# Designing a minibinder for a Corynebacterium ArsR/SmtB regulator

The target is a metalloregulator ArsR/SmtB family transcription factor from Corynebacterium.

Target sequence: MSAPTRTSELPVERSLNSHHLSPHESAAIAAAFKVLGDPTRLRLLSLVASDSSMSSAQLEEILEISQPTVSHHLKKLHEVGLIHRYQQGRRVRYTISDEQFAHLARLLMP

Starting binder sequence: SFLRRLRSAARSSRDIGEFLASIAYYALELLAEGEISEEKAARVFSFLESVLESGDVDPEEFWRRLEEILS

Here is the predicted structure of the unmutated complex.
């Protein structure tokens, strides 16, 4: 007698139908997914993760997009907490936020 | 085998947020390893946003849609 194996018994099936987040938690997670749903922002995020010393000019050159566009993407990532922005001397620098995505640093280390 | 890893992560998750975060983390891992493009990863995240906002999705349709994006 074969044991029944049903896809309907997977945790995802139960979680999606029987669990919900608070409105605040749901909105925060959805905002992060919305920001990550842009290929250019993902390329920019990957560059920041690989080299936190990159200037906005280098990001503009590598991605072949304008300074206002780079600034817009960085602002969106910062607003949802995926990157931190800080001043180092006369330069503004960006780093990946480990708090928001605990595993992002592992994903981006060679 | 990426779908197998995702299904395994789903079995260990206890709430929709943890489950969707696991999928998101795995998509970022595939992106960093060059296994998927930024376009495919972005489509995964847009799909996850829609699932979270709806709050109720057919599990079979969820896996079908995810597989379609990643294929």
């Amino acid at each position: 007698m074969s044991a029944p194996t049903r896809t309907s018994e997977l945790p995802v099936e139960r979680s999606l139908n029987s669990h919900h987040l608070s409105p605040h938690e749901s909105a925060a997670i959805a905002a992060a997914f919305k920001v990550l749903g842009d290929p250019t922002r993902l390329r920019l995020l990957s560059l920041v993760a690989s080299d936190s010393s990159m200037s906005s000019a280098q990001l503009e050159e590598i991605l072949e997009i304008s300074q206002p566009t780079v600034s817009h993407h960085l602002k969106k990532l910062h607003e949802v907490g995926l990157i931190h922005r800080y001043q180092q001397g006369r330069r503004v620098r960006y780093t990946i936020s480990d708090e928001q995505f605990a595993h992002l640093a592992r994903l981006l280390m060679p | 085998s990426f779908l197998r890893r995702l299904r395994s992560a789903a079995r260990s998750s206890r709430d929709i947020g943890e489950f969707l975060a696991s999928i998101a983390y795995y998509a970022l891992e595939l992106l960093a390893e060059g296994e998927i493009s930024e376009e495919k990863a972005a489509r995964v995240f847009s799909f996850l946003e829609s699932v979270l906002e709806s709050g109720d999705v057919d599990p079979e349709e969820f896996w079908r849609r995810l597989e379609e994006i990643l294929s």

All structures and effects on binding described here come from computation rather than experiment.

## Variant 1

Problem: What happens when the binder's Leu28 changes to Phe, Glu38 to Lys and Asp56 to Leu?

Solution: The variant ranks far lower than its parent sequence and has no reliable bound structure. Glu38 originally lies against target Pro39, Leu42 and Arg43, so lysine may be repelled by the arginine, although the other mutations could contribute.

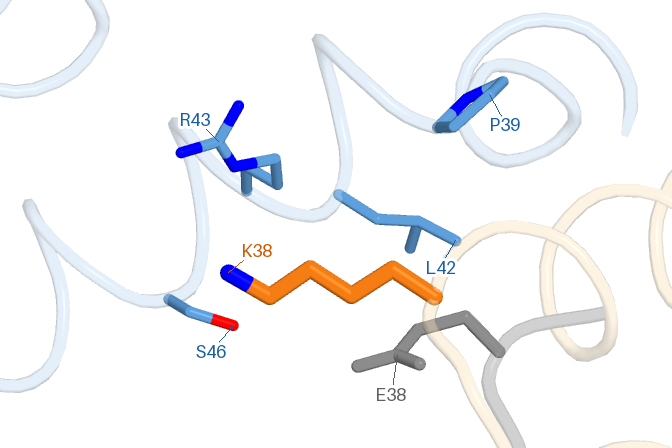
Glu38 to Lys, with the old side chain gray, the new one orange, and target Pro39, Leu42 and Arg43 blue. In every panel, a dashed line is a polar contact in that particular model; only those that persist from model to model count as bonds in the text.

## Variant 2

Problem: How does the binder fare with Arg11 to Ile, Asp15 to Gln and Glu49 to Asp?

Solution: Predicted affinity is much lower, and the binder's placement becomes uncertain. Of the original residues, only Glu49 makes substantial contact, with target Phe33 and Lys34. The shorter aspartate may not reach them.

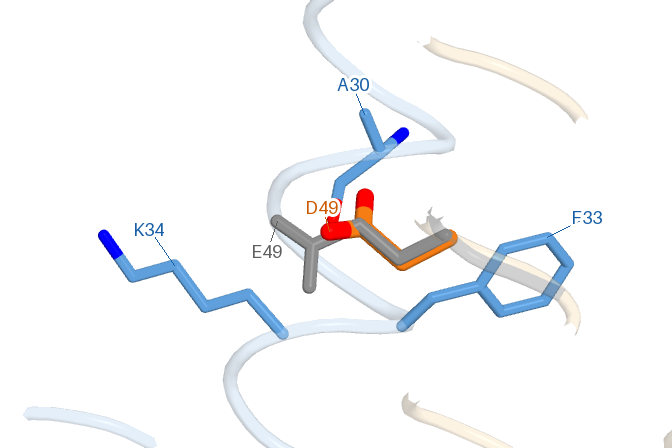
Glu49 to Asp, overlaid on the parent pose beside target Phe33 and Lys34.

## Variant 3

Problem: What follows from Glu38 to Trp, Phe45 to Gln and Pro59 to Asn?

Solution: The combination is predicted to be very harmful, and no dependable complex emerges. Binder Phe45 rests on target Phe33, Leu36 and Leu42, a hydrophobic patch that polar glutamine probably covers poorly.

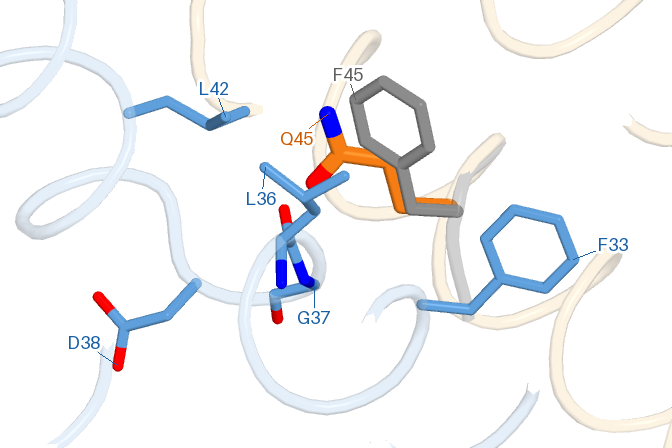
Phe45 to Gln, overlaid on the parent pose near target Phe33, Leu36 and Leu42.

## Variant 4

Problem: What is the effect of Glu18 to Gln with Ala21 to Val?

Solution: This variant ranks higher and becomes the parent sequence. Neither position held a steady contact before. Now Gln18 meets target Leu107, Val21 reaches target Ile29, Leu104 and Leu107, and binder Leu28 settles against target Phe101. Burying more hydrophobic surface plausibly helps, though the credit cannot be divided between the mutations.

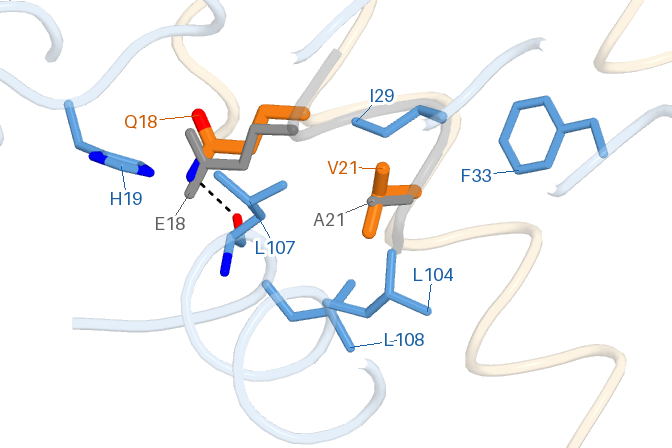
Ala21 to Val and Glu18 to Gln near target Ile29, Leu104 and Leu107, with the old binder overlaid on the new pose.

## Variant 5

Problem: How do Asp15 to Ser and Leu52 to His affect the ranking?

Solution: The variant scores far below the parent sequence. Binder position 15 moves from target His20 to His19. Leu52 covers target Ile29, Ala30 and Phe33, whereas histidine gives up Ile29 and hydrogen-bonds to target Ser26. That polar bonding may be a poor exchange for hydrophobic contact.

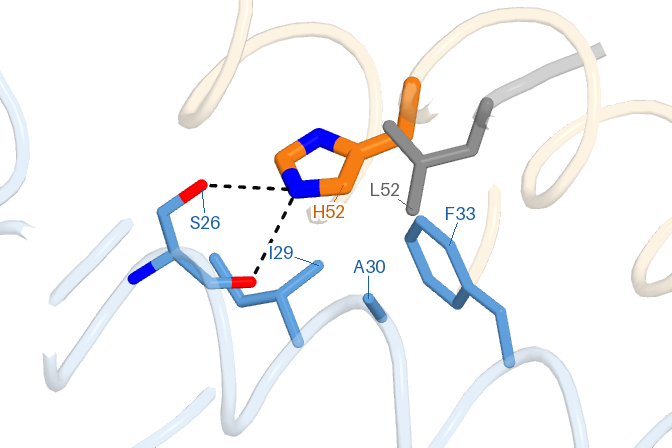
Leu52 to His among target Ser26, Ile29, Ala30 and Phe33.

## Variant 6

Problem: What comes of Ser13 to Asp and Ala24 to Gln?

Solution: Predicted affinity is lower. Binder position 13 has no lasting contact in either form. Gln24 keeps alanine's contact with target Phe33 and adds target Leu36, but the binder shifts, perhaps to accommodate the larger side chain.

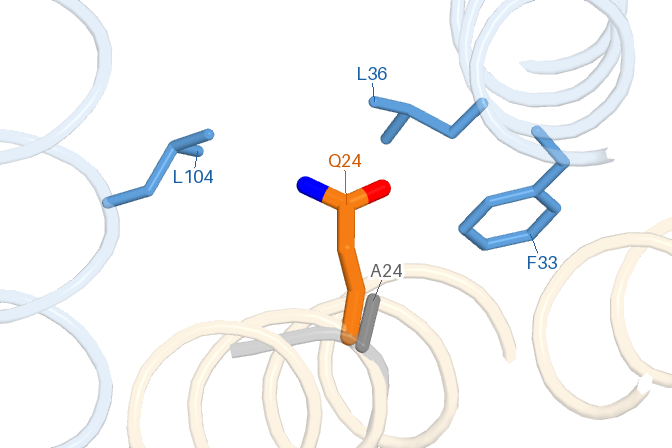
Ala24 to Gln near target Phe33 and Leu36, with the old binder overlaid on the new pose.

## Variant 7

Problem: What if Arg14 changes to Tyr and Ala42 to Glu?

Solution: The pair is predicted to be strongly deleterious, leaving the binding mode unresolved. Arg14 only grazes target His20, but Ala42 nestles against target Gly37, Asp38 and Pro39. Glutamate could crowd this spot and repel the aspartate.

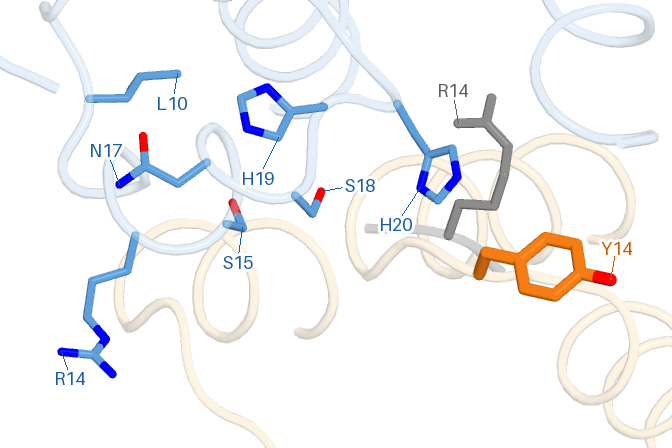
Arg14 to Tyr near target Ser18, His19 and His20.

## Variant 8

Problem: Where does a variant with Leu31 to Asn and Glu38 to Gln rank?

Solution: It ranks far lower. Gln38 keeps glutamate's neighbours, while Asn31 loses leucine's contact with target Leu42, suggesting that a hydrophobic side chain matters there. The binder also moves, separating its Asp15 from target His20 and its Glu49 from target Phe33.

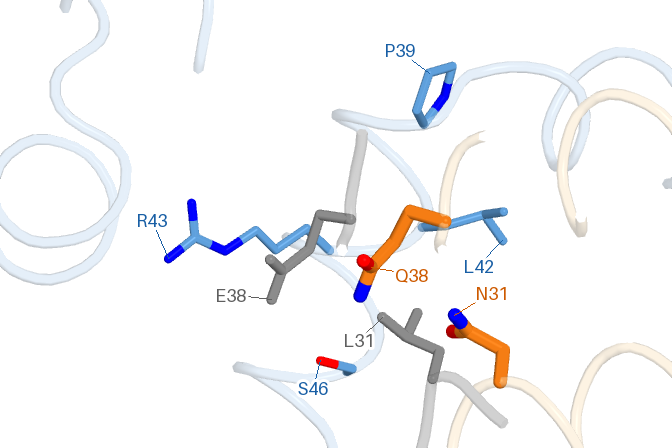
Glu38 to Gln and Leu31 to Asn beside target Pro39, Leu42 and Arg43.

## Variant 9

Problem: What do Glu39 to Leu, Phe45 to Tyr and Leu48 to Arg do together?

Solution: Predicted affinity is far lower, with no trustworthy placement. In the parent sequence, Glu39 touches target Pro39, while Phe45 and Leu48 both meet target Phe33. Bringing a hydroxyl and a charge to that nonpolar surface may be costly.

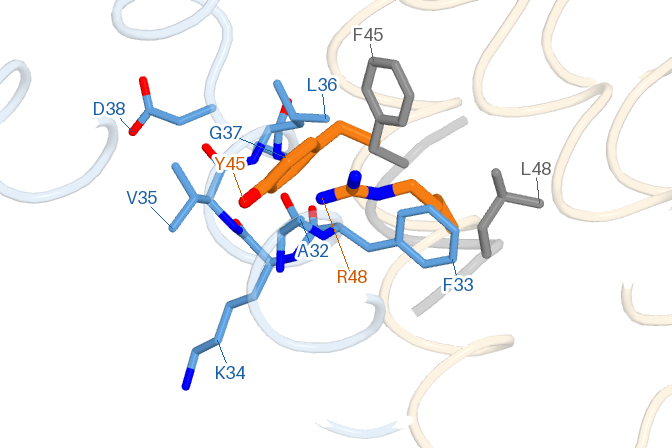
Phe45 to Tyr and Leu48 to Arg, overlaid on the parent pose near target Phe33 and Leu36.

## Variant 10

Problem: How does the binder respond to Asp15 to Val, Leu28 to Phe and Glu38 to Ile?

Solution: It scores far below the parent sequence. Positions 15 and 38 keep their partners, and Phe28 extends beyond target Phe101 to Leu36, Leu42, Leu104 and Leu108. However, the binder shifts and its Val21 leaves target Leu104, so the ring may disturb the existing fit.

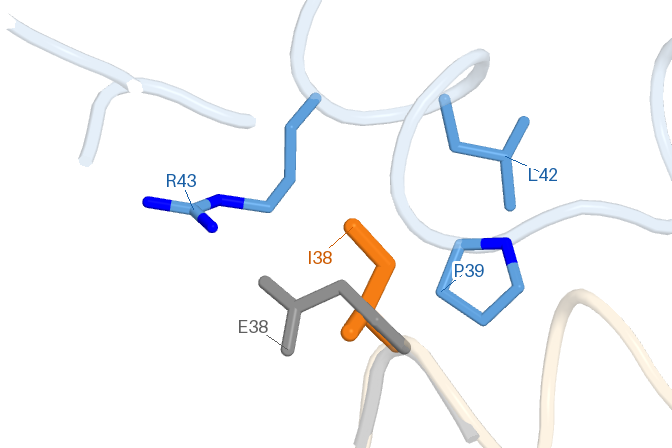
Glu38 to Ile beside target Pro39, Leu42 and Arg43, with the old binder overlaid on the new pose.

## Variant 11

Problem: What results from Arg11 to Asn, Glu38 to Gln and Ala42 to Leu?

Solution: Together they are predicted to be very harmful, and the complex cannot be modelled reliably. Leucine may be too bulky for alanine's place against target Gly37, Asp38 and Pro39.

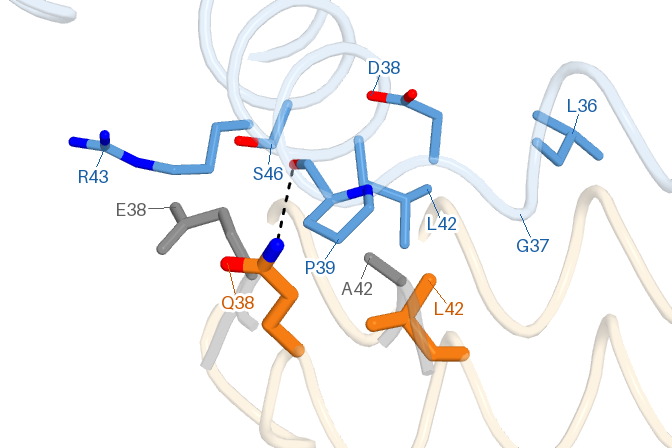
Ala42 to Leu and Glu38 to Gln near target Gly37, Asp38, Pro39 and Arg43.

## Variant 12

Problem: What about Asp15 to Phe, Glu38 to Asp and Ala42 to Leu?

Solution: This variant ranks much lower and lacks a convincing bound position. The parent contacts of Asp15 with target His20 and of Glu38 around target Arg43 may suffer, but the recurrence of binder Leu42 again suggests crowding.

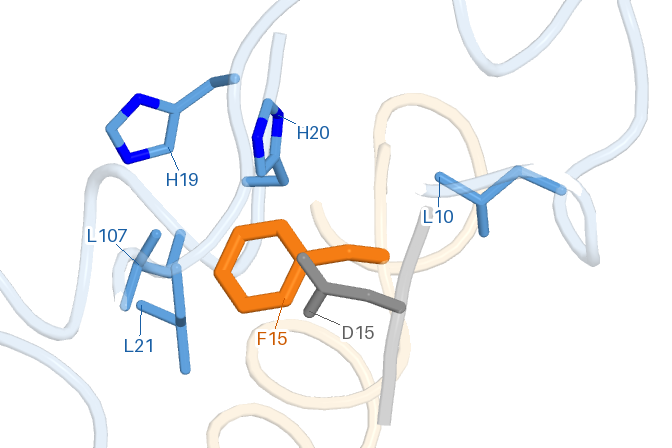
Asp15 to Phe, overlaid on the parent pose near target His19, His20 and Leu21.

## Variant 13

Problem: What happens with Gly17 to Val, Tyr25 to Phe and Ser46 to Arg?

Solution: The set is predicted to be beneficial and is carried into the parent sequence. The old residues made glancing contact at most. In a shifted pose, Val17 meets target His19 and Leu21, and Arg46 hydrogen-bonds to the backbone of target Gly37. Phe25 lies against target Phe101, Leu104, Ala105 and Leu108, a patch that may prefer a ring without a hydroxyl.

Elsewhere, binder Gln18 gains a hydrogen bond to the backbone of target Leu108, Arg14 reaches target Pro110 and Phe19 reaches target Leu10, while Val21 leaves target Ile29. No single mutation can be credited.

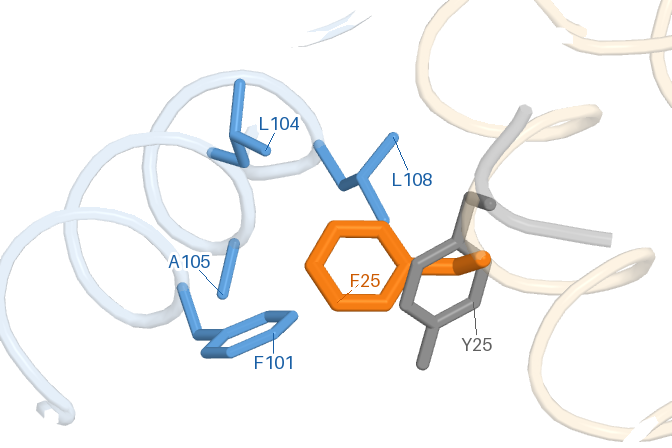
Tyr25 to Phe beside target Phe101, Leu104, Ala105 and Leu108.

## Variant 14

Problem: How do Val17 to Ile, Phe19 to Asn and Glu38 to Phe compare with the parent sequence?

Solution: They are predicted to be neutral and are not kept. Ile17 largely withdraws from target His19 and Leu21, Asn19 trades target Leu10 and Pro11 for a hydrogen bond to the backbone of target Asn17, and Phe38 adds target Ser46. Binder Gln18 swaps its bonds to target Leu107 and Leu108 for bonding to target Asn17. Gains and losses may cancel.

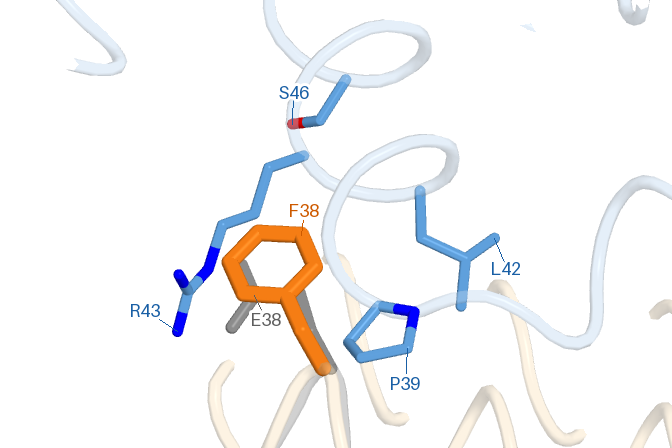
Glu38 to Phe near target Pro39, Leu42, Arg43 and Ser46, with the old binder overlaid on the new pose.

## Variant 15

Problem: What follows from Val17 to Arg, Leu20 to Arg and Leu52 to Ile?

Solution: Predicted affinity is much lower, and no clear arrangement emerges. The arginines bring charge near target Leu21 and Phe33, while isoleucine's different branching may fit poorly against target Ile29, Ala30 and Phe33.

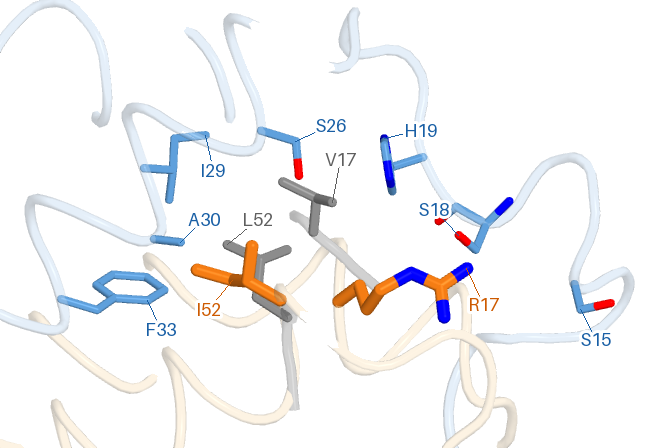
Leu52 to Ile and Val17 to Arg, overlaid on the parent pose near target His19, Ile29 and Phe33.

## Variant 16

Problem: What is the effect of Glu38 to Gln, Leu52 to Asp and Pro59 to Tyr?

Solution: The variant ranks far lower, with its position on the target uncertain. Aspartate probably suits leucine's hydrophobic site beside target Ile29 and Phe33 badly, and replacing Pro59 may disturb its contact with target Leu10.

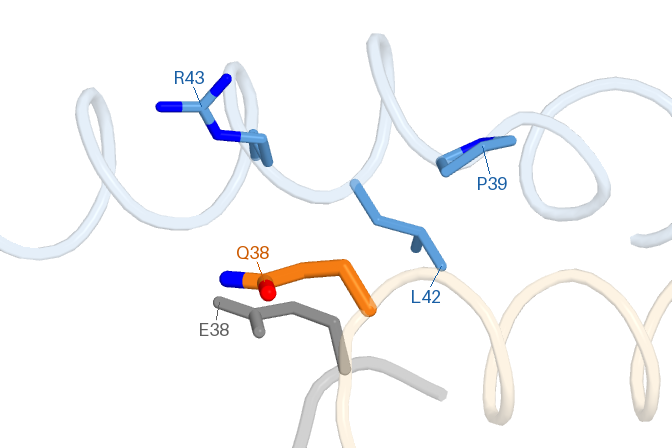
Glu38 to Gln beside target Pro39, Leu42 and Arg43.

## Variant 17

Problem: How does the binder fare with Arg11 to Tyr and Glu49 to Val?

Solution: It scores below the parent sequence. Tyr11 gains contact with target Pro11, and position 49 trades target Ala30 for Phe33 while keeping Lys34. The cost may lie in an accompanying shift that parts binder Arg14 from target Pro110 and Gln18 from target Leu108.

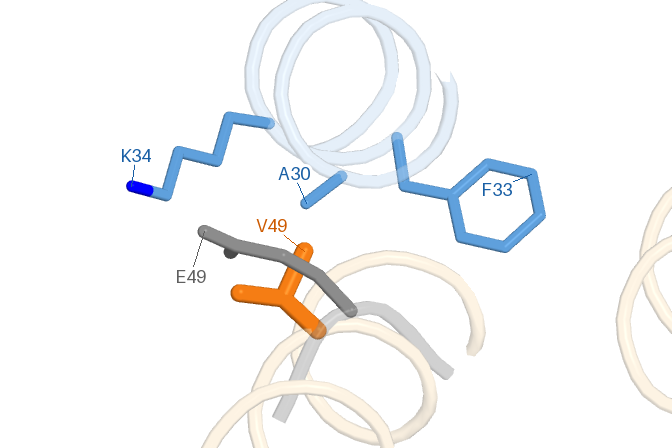
Glu49 to Val near target Ala30, Phe33 and Lys34.

## Variant 18

Problem: What comes of Arg7 to Ser and Phe62 to Trp?

Solution: The pair is predicted to be harmless but no better, so the parent sequence stays. Position 7 has no steady partner either way, and Trp62 loses phenylalanine's contact with target Leu10. The binder also slips away from target Leu108 and Pro110. These losses do not explain the unchanged ranking.

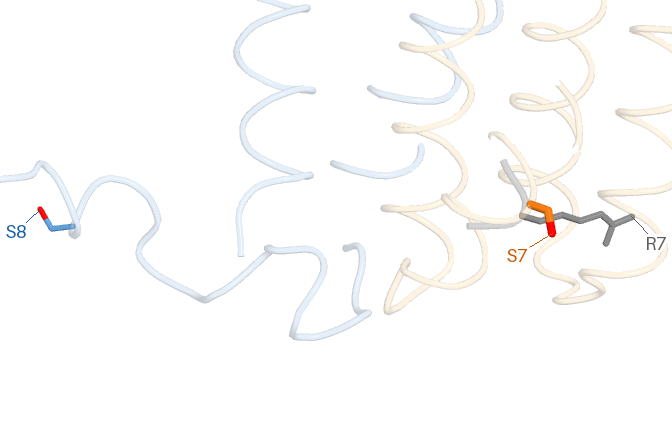
Arg7 to Ser with target Ser8.

## Variant 19

Problem: What if Ala24 changes to Val and Phe62 to Ile?

Solution: This is predicted to be strongly deleterious. Val24 still touches target Phe33, but Ile62 loses target Leu10. The binder shifts, taking its Phe19 off target Leu10 and Pro11 and its Arg14 off target Pro110. Since variant 18 tolerates losing the contact at position 62, crowding at 24 is a plausible cause.

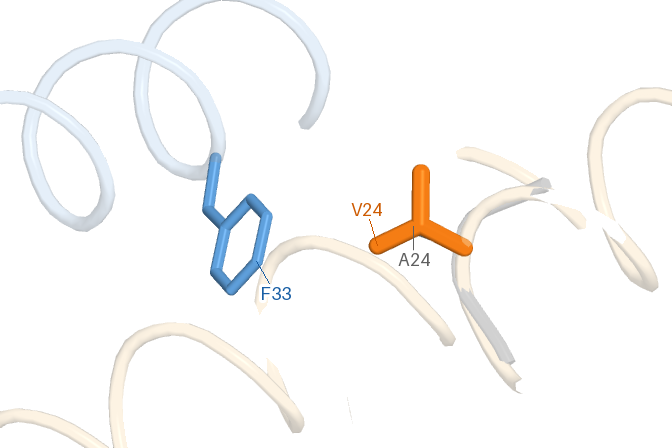
Ala24 to Val beside target Phe33.

## The final design and the target's preferences

The best design is variant 13, which ranks far higher than the start. It carries Gly17 to Val, Glu18 to Gln, Ala21 to Val, Tyr25 to Phe and Ser46 to Arg.

Final binder sequence: SFLRRLRSAARSSRDIVQFLVSIAFYALELLAEGEISEEKAARVFRFLESVLESGDVDPEEFWRRLEEILS

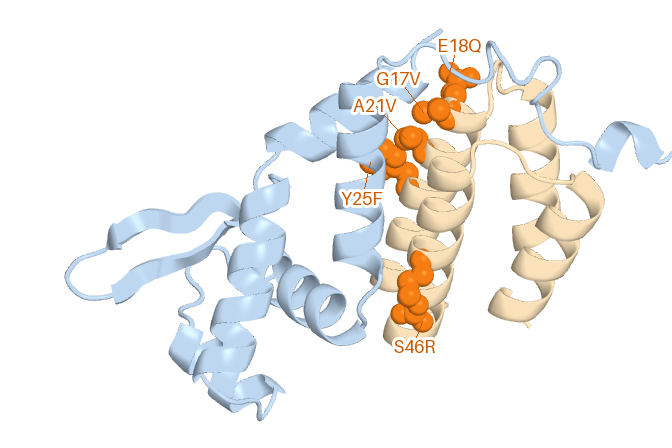
The final complex, with the target pale blue, the binder pale orange and side chains that differ from the start as orange spheres.

The predictions favor broad hydrophobic coverage. Binder Phe45, Leu48 and Leu52 surround target Phe33, binder Leu31 covers target Leu42, binder Val21 and Phe25 engage target Leu104 and Leu108, and binder Val17 meets target His19 and Leu21. They also favor side chains that hydrogen-bond to the target's backbone, as binder Gln18 and Arg46 do.

Because every variant combines mutations, the rules for individual positions are inferences. Binder position 38 need not be acidic, since phenylalanine appears there in a neutral variant. The predictions favor keeping alanine at binder positions 24 and 42, and avoiding both a bulky ring at 28 and polar or charged replacements at 31, 45, 48 and 52.